The starting design was a 94-residue helical minibinder, modelled against the molybdopterin synthase sulfur carrier subunit.

Target sequence: MPDQPAGIEVTVRYFAAARAAAGIECETVGLRPDATVAELVDTLAGRSTRLATVLGRCSYLRDGIAVRNDATALSTGDTVDVLPPFAGG

Starting design: PLDLLEEFLEENYENFANGIVTRKMTKRLAEIMEKVQEKYGIYDEEELGKLFKKVFLEQLKRKGLTPEKNPKAVEMRLLTFSQLFVKAWDRLNR

Predicted complex (target, then binder):
């Protein structure tokens, strides 16, 4: 298994309800090369039903910049913030 | 302190247009949140969020952007503002 081409590693940071659902503030996630934000989110949603439910309402920042197309490719060293909608509607 | 919020939103207009949320923006908005909470006695997240959203949308309107005429542009800026609000609220209430 370790002989496959190296993948990428991204940092995921969870905020507010997403942090409560994940049970951690941040983690490092390994992904295939050229994985997208959508693929990352699918991976996180597989962790638990609670997290999957919250992720369905979340938006994302990649290195402090809004992800407006979830087909955006990720790179090693990227930080992805997981942000539920705010309560102000 | 609503004048501080209005000034902050004006100073960062291009960041909202470009989907940018920095640590400096987060820290400053959290400071402004605290002042607004103390001045007006608004400690509920939803109530504070509605007030801040109203001020933000009024600023966009002054820039010529309204949901009726510019739905995508307003939606994109409001998303970034929403992301910033959540980070600032989280910072203030940790």
């Amino acid at each position: 298994m370790p002989d496959q081409p190296a993948g990428i590693e991204v940092t995921v940071r969870y905020f507010a309800a997403a942090r409560a659902a994940a049970g951690i503030e941040c983690e490092t996630v390994g992904l295939r090369p050229d994985a997208t934000v959508a693929e990352l989110v699918d991976t996180l949603a597989g962790r638990s039903t609670r997290l999957a439910t919250v992720l369905g309402r979340c938006s994302y920042l990649r290195d402090g910049i809004a992800v407006r197309n979830d087909a955006t490719a990720l790179s090693t060293g990227d930080t992805v913030d997981v942000l539920p909608p705010f309560a102000g509607g | 302190p609503l004048d501080l919020l209005e000034e902050f939103l004006e100073e960062n207009y291009e960041n909202f247009a470009n989907g940018i949320v920095t640590r400096k923006m987060t820290k400053r908005l959290a400071e402004i949140m605290e002042k607004v909470q103390e001045k007006y006695g608004i400690y509920d997240e939803e109530e504070l969020g509605k007030l801040f959203k109203k001020v933000f949308l009024e600023q966009l309107k002054r820039k010529g952007l309204t949901p009726e005429k510019n739905p995508k542009a307003v939606e994109m800026r409001l998303l970034t503002f929403s992301q910033l609000f959540v980070k600032a609220w989280d910072r203030l209430n940790r």

The binder's fourth helix lay across the target's strands, with Gln83, Val86 and Lys87 gathered around target Leu83. Binder Lys87, Asp90 and Arg94 formed salt bridges to target Asp81, Arg19 and Glu25, respectively. The target's tail, Phe86 to Gly89, ran along the binder's third helix, and its Phe86 ring also met the fourth. In a binder loop, Gly19 and Val21 made backbone hydrogen bonds with target Ala66 and Gly64. All structures and changes in binding described here came from computation, not experiment.

Round 1 tested D90L, which scored far below the starting design. On the binder's fourth helix, Asp90 had rested against target Phe15 while pairing with target Arg19. The leucine variant could not be placed reliably on the target. Leucine might suit an aromatic neighbour, but it offers arginine no countercharge, which probably mattered more.

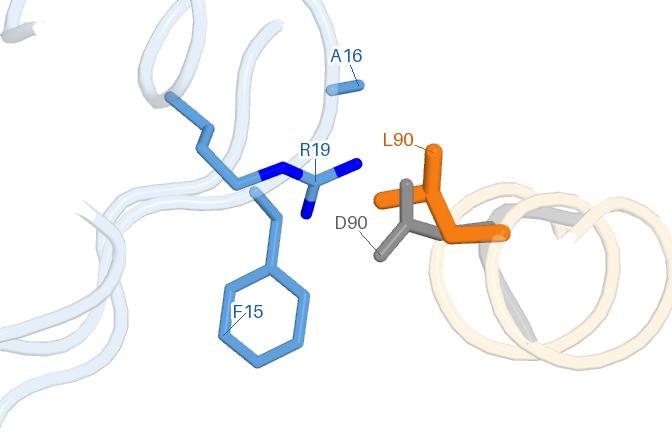
D90L laid onto the earlier pose, with the old side chain gray, the new one orange, and target Phe15, Ala16 and Arg19 blue. Each close-up shows one of several predicted models, with close polar atoms joined by dashes; the text goes by what most predictions agree on, which may be fewer bonds.

S82I, in round 2, also scored far below the start. Binder Ser82 had sat on the fourth helix against target Phe86, and with isoleucine there the prediction settled on no dependable arrangement. A larger, branched side chain may have taken space that the ring needed.

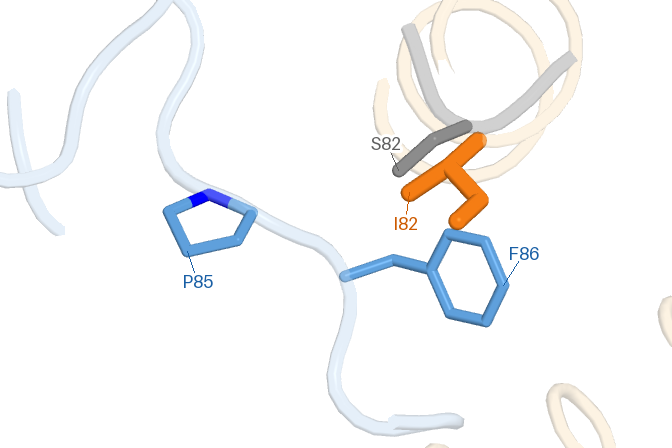
S82I overlaid on the earlier pose, beside target Pro85 and Phe86.

Round 3 brought M76S, and it scored far above the start. Met76, early in the binder's fourth helix, had pressed against target Arg68, whereas serine only grazed it. A small polar residue plausibly left that long, charged side chain more room and better access to water. This variant became the best design so far.

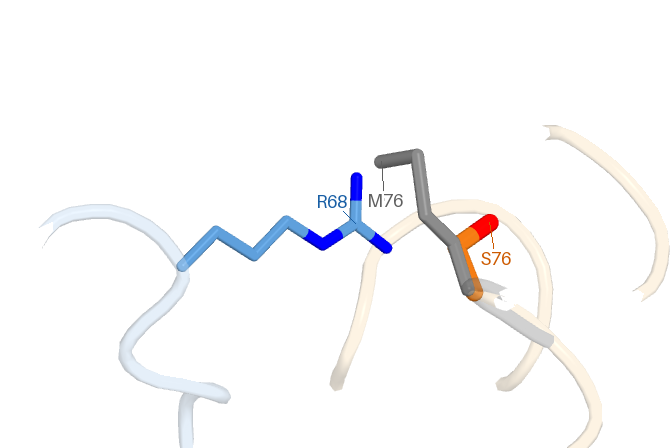
M76S shown with target Arg68.

With G49Q added in round 4, the variant scored far below the best design so far. Gly49, in the binder's third helix, had lightly brushed target Phe86 and Gly88. Glutamine left the binding mode uncertain, suggesting that the absence of a side chain had let the target's tail lie close.

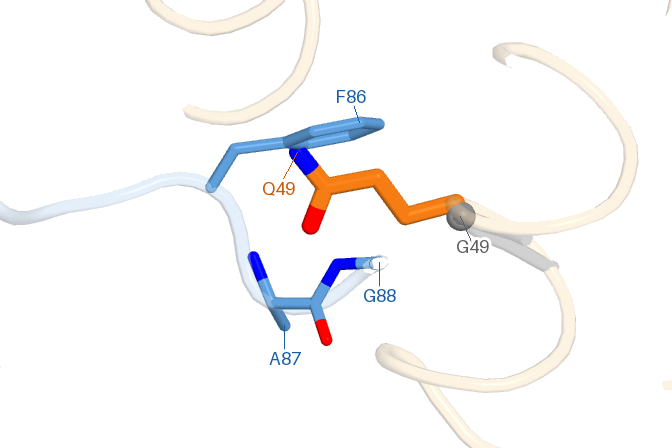
G49Q placed on the earlier pose, near target Phe86, Ala87 and Gly88.

The charge reversal E46K scored far below the best design so far in round 5. Glu46, on the binder's third helix, had made only glancing contact with target Ala87 and Gly88, and the lysine variant had no trustworthy placement. Such slight contacts did not explain so large a drop.

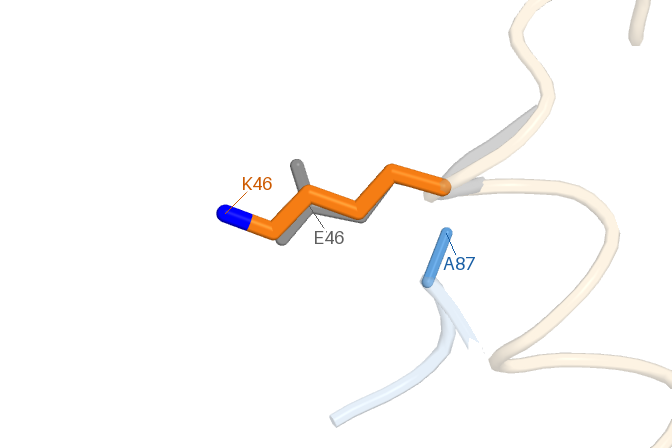
E46K superimposed on the earlier pose, next to target Ala87.

In round 6, R94L scored far below the best design so far. The binder's terminal Arg94 had formed a salt bridge with target Glu25, although it also lay near the like-charged target Arg19. Leucine removed both interactions and scarcely reached Glu25. The attraction was apparently worth more than relief from the repulsion.

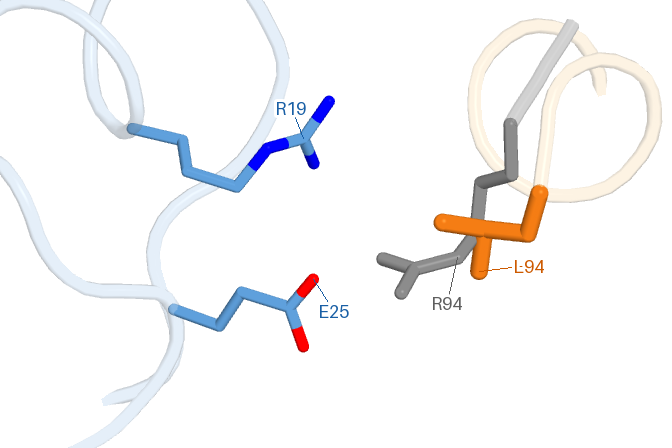
R94L shown with target Arg19 and Glu25.

Round 7 introduced Q83Y, which scored far below the best design so far. From the middle of the fourth helix, binder Gln83 had hydrogen-bonded to target Ser59 and the backbone of Tyr60, while lying against target Leu61 and Leu83. The tyrosine complex could not be modelled with confidence. A rigid ring probably could not reproduce the amide's hydrogen bonds in the same space.

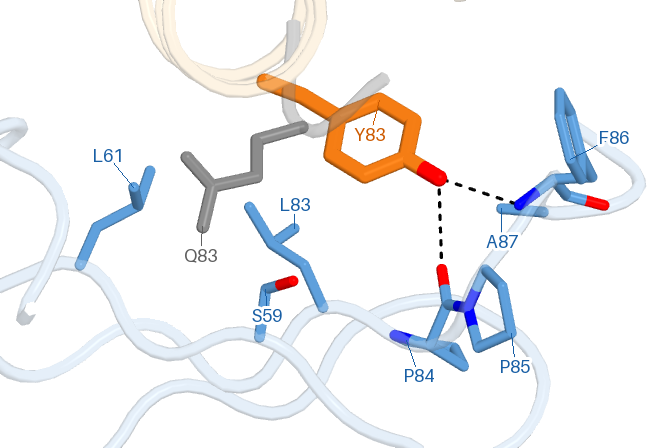
Q83Y among target Ser59, Leu61, Leu83, Pro84, Pro85, Phe86 and Ala87.

K53H followed in round 8 and scored far below the best design so far. Lys53, on the binder's third helix, had lain against target Phe86 and hydrogen-bonded to the backbone of target Gly89. No reliable complex emerged with histidine. Being shorter and mostly uncharged, it was likely a poor partner for the end of the target's chain.

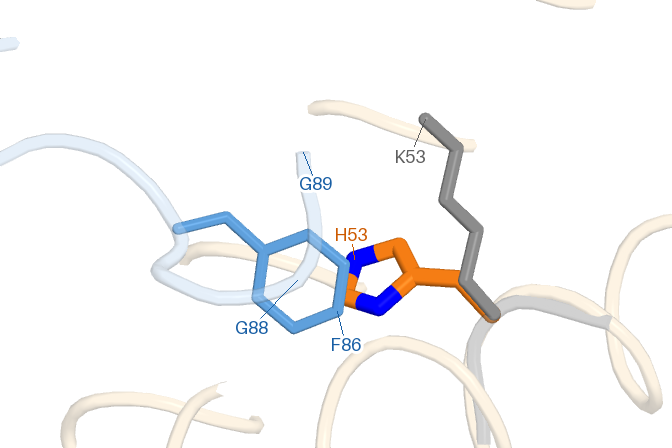
K53H laid onto the earlier pose, with target Phe86, Gly88 and Gly89.

The round 9 substitution, F81I, scored below the best design so far. Binder Phe81, on the fourth helix, had been in only marginal contact with target Phe86. Isoleucine kept no consistent contact with the target, and binder Val86 also lost its contact with target Pro84. The aromatic ring may therefore have helped position the surrounding surface.

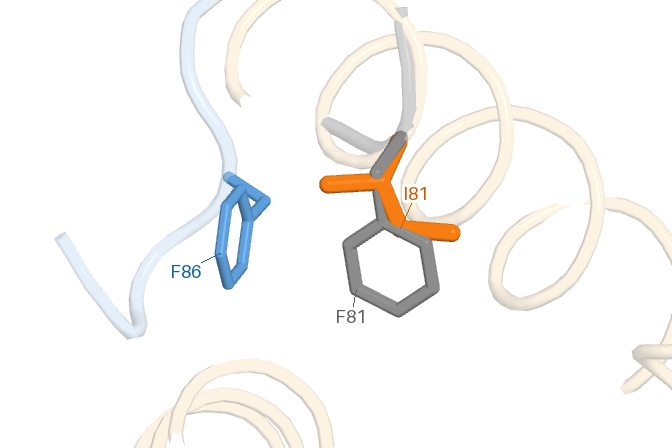
F81I shown with target Phe86.

Round 10 tried S82L, and the variant scored far below the best design so far. Where binder Ser82 had fitted against target Phe86, leucine left the complex poorly defined. Leucine branches farther from the backbone than isoleucine does, so their shared result pointed to bulk as the likely problem.

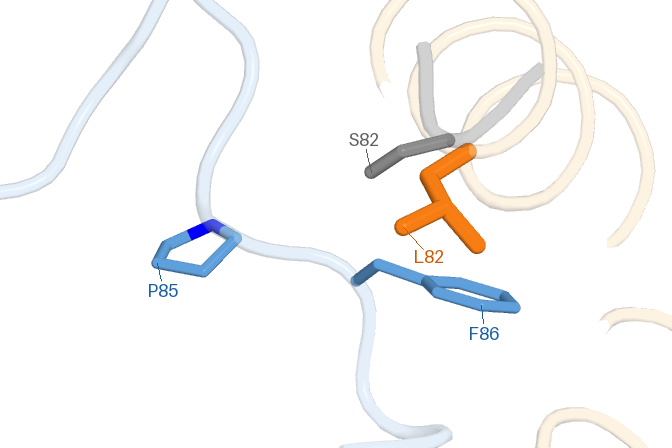
S82L overlaid on the earlier pose, beside target Pro85 and Phe86.

K87Y scored far below the best design so far in round 11. Binder Lys87, on the fourth helix, had laid its hydrocarbon stem against target Phe15 and Leu83 and paired with target Asp81, despite the nearby positive charge of target Arg13. The tyrosine variant found no convincing position. Losing the salt bridge and adding a broad ring could both have contributed.

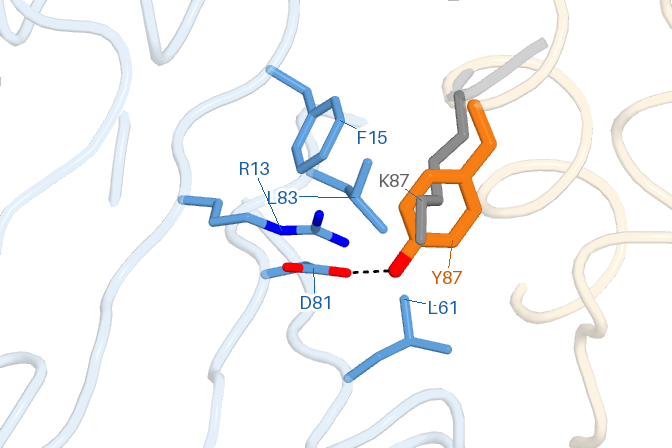
K87Y placed on the binder near target Arg13, Phe15, Leu61, Asp81 and Leu83.

In round 12, S82G scored above the best design so far. Binder Ser82 had sat directly against target Phe86, while glycine only skimmed it. Glycine usually costs a helix some stability, but together with the isoleucine and leucine results, this suggested that room for the target's ring mattered more here. S82G was carried forward with M76S.

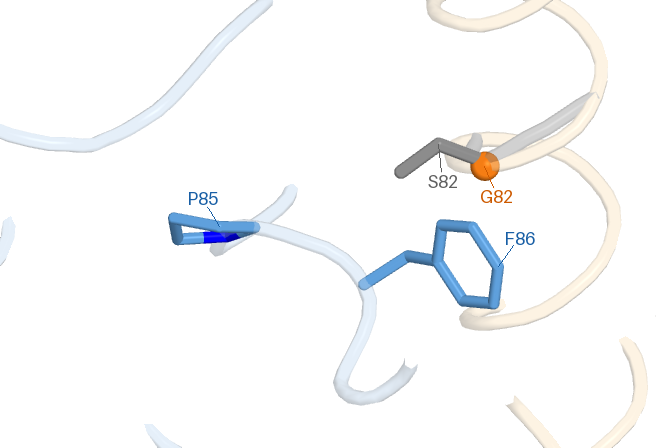
S82G shown with target Pro85 and Phe86.

Round 13 added K53G to that design and scored far below it. Glycine removed the binder side chain that had met target Phe86 and hydrogen-bonded to target Gly89, and the variant's placement became unreliable. Since histidine had fared similarly, the position seemed to need lysine's reach, its charged tip, or both.

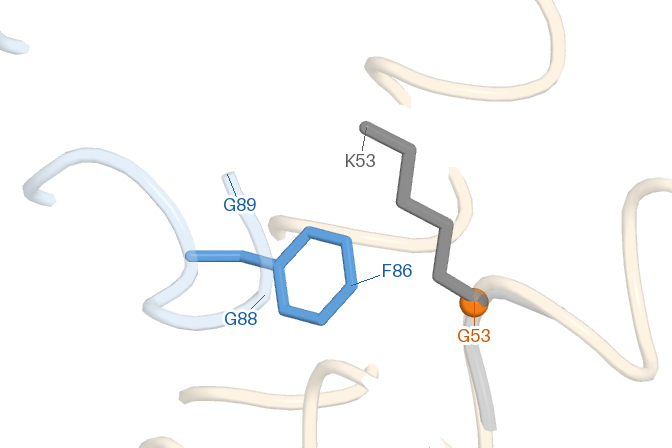
K53G superimposed on the earlier pose, with target Phe86, Gly88 and Gly89.

Q83V, tested in round 14, scored far below the best design so far. Valine preserved the contacts that binder Gln83 had made with target Leu61 and Leu83, but lost the hydrogen bonds to target Ser59 and Tyr60. Nonpolar contact alone appeared insufficient, and both substitutions at this position were consistent with a need for the glutamine amide.

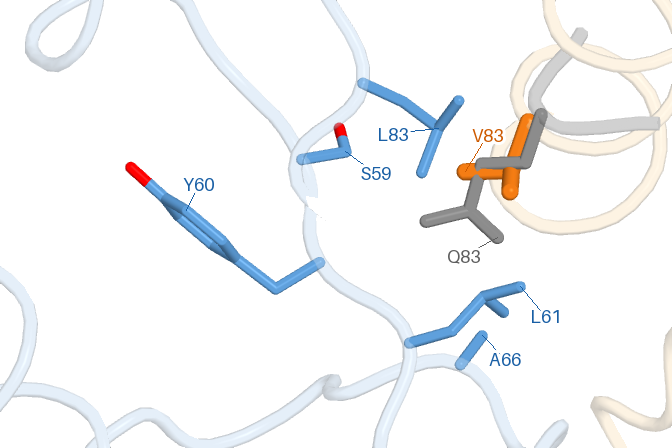
Q83V among target Ser59, Tyr60, Leu61, Ala66 and Leu83.

With K87R, round 15 scored below the best design so far. Like lysine, binder Arg87 lay against target Phe15 and Leu83, paired with target Asp81 and stayed close to target Arg13. Elsewhere, binder Ala17 regained a backbone hydrogen bond to target Arg68, while binder Val86 lost contact with target Pro84. The unchanged local contacts did not explain the decline, although the retained salt bridge may be why arginine cost less than tyrosine.

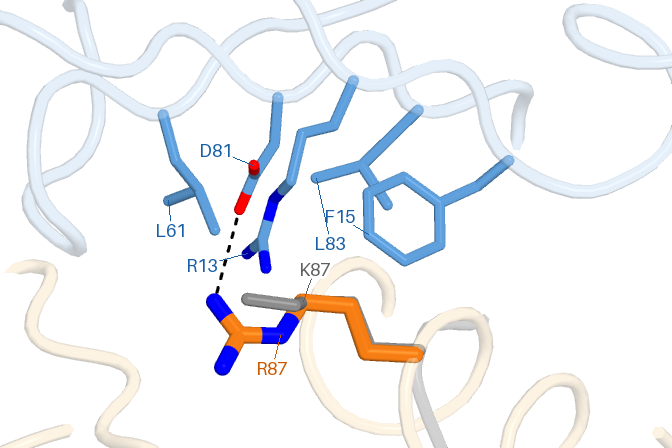
K87R shown with target Arg13, Phe15, Leu61, Asp81 and Leu83.

Round 16 tested L79F, which scored above the best design so far. Leu79, on the binder's fourth helix, had hardly reached target Ser59, whereas phenylalanine settled against both Ser59 and target Ala66. Binder Ser76 gained backbone and side-chain hydrogen bonds to target Arg68, and binder Thr80 bonded to it too, although binder Phe81 no longer rested against target Phe86. The larger ring probably filled spare space and may have adjusted how the helix sat. L79F was kept.

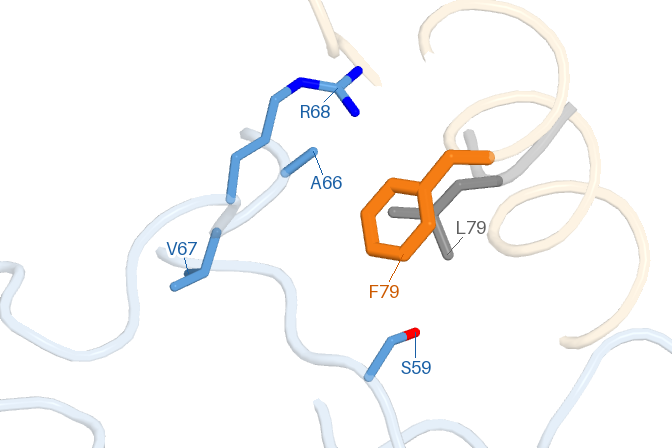
L79F beside target Ser59, Ala66, Val67 and Arg68.

The best design overall was M76S+L79F+S82G, which scored far above the start and had a confidently predicted interface.

Final design: PLDLLEEFLEENYENFANGIVTRKMTKRLAEIMEKVQEKYGIYDEEELGKLFKKVFLEQLKRKGLTPEKNPKAVESRLFTFGQLFVKAWDRLNR

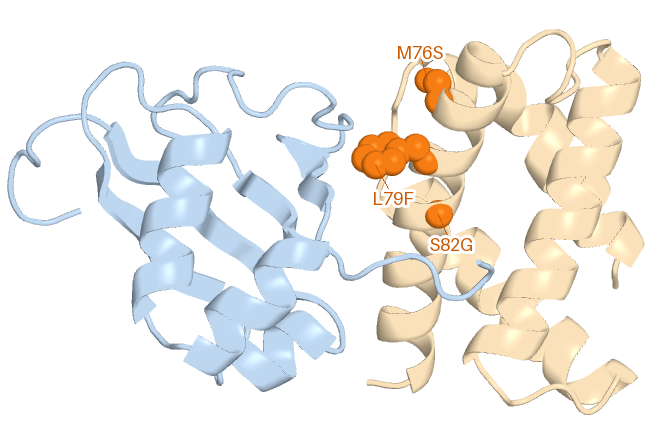
The whole final complex, with the target pale blue, the binder pale orange and the side chains that differ from the start as orange spheres.

Against this target, the predictions favored a fourth helix that combined nonpolar contact with well-placed polar groups. That meant glutamine at binder position 83 for target Ser59 and the Tyr60 backbone, lysine at 87 for target Asp81, aspartate at 90 for target Arg19, and arginine just beyond the helix at 94 for target Glu25. Earlier in the helix, they preferred a small polar residue at 76 beside target Arg68 and an aromatic ring at 79 against target Ser59 and Ala66. The backbone hydrogen bonds from binder Gly19 and Val21 were present in both the starting and final designs, but went untested.

Along the target's tail, the predictions favored open space, with glycine at binder positions 49 and 82, bordered by Glu46, a long, positively charged Lys53 and an aromatic Phe81. The changes they disfavored were added bulk at 49 or 82, charge reversal at 46, a shorter side chain at 53, and hydrophobic or aromatic replacements at 83, 87, 90 or 94. Isoleucine at 81 and arginine at 87 carried smaller predicted costs, so preserving hydrophobicity or charge was not enough at those positions.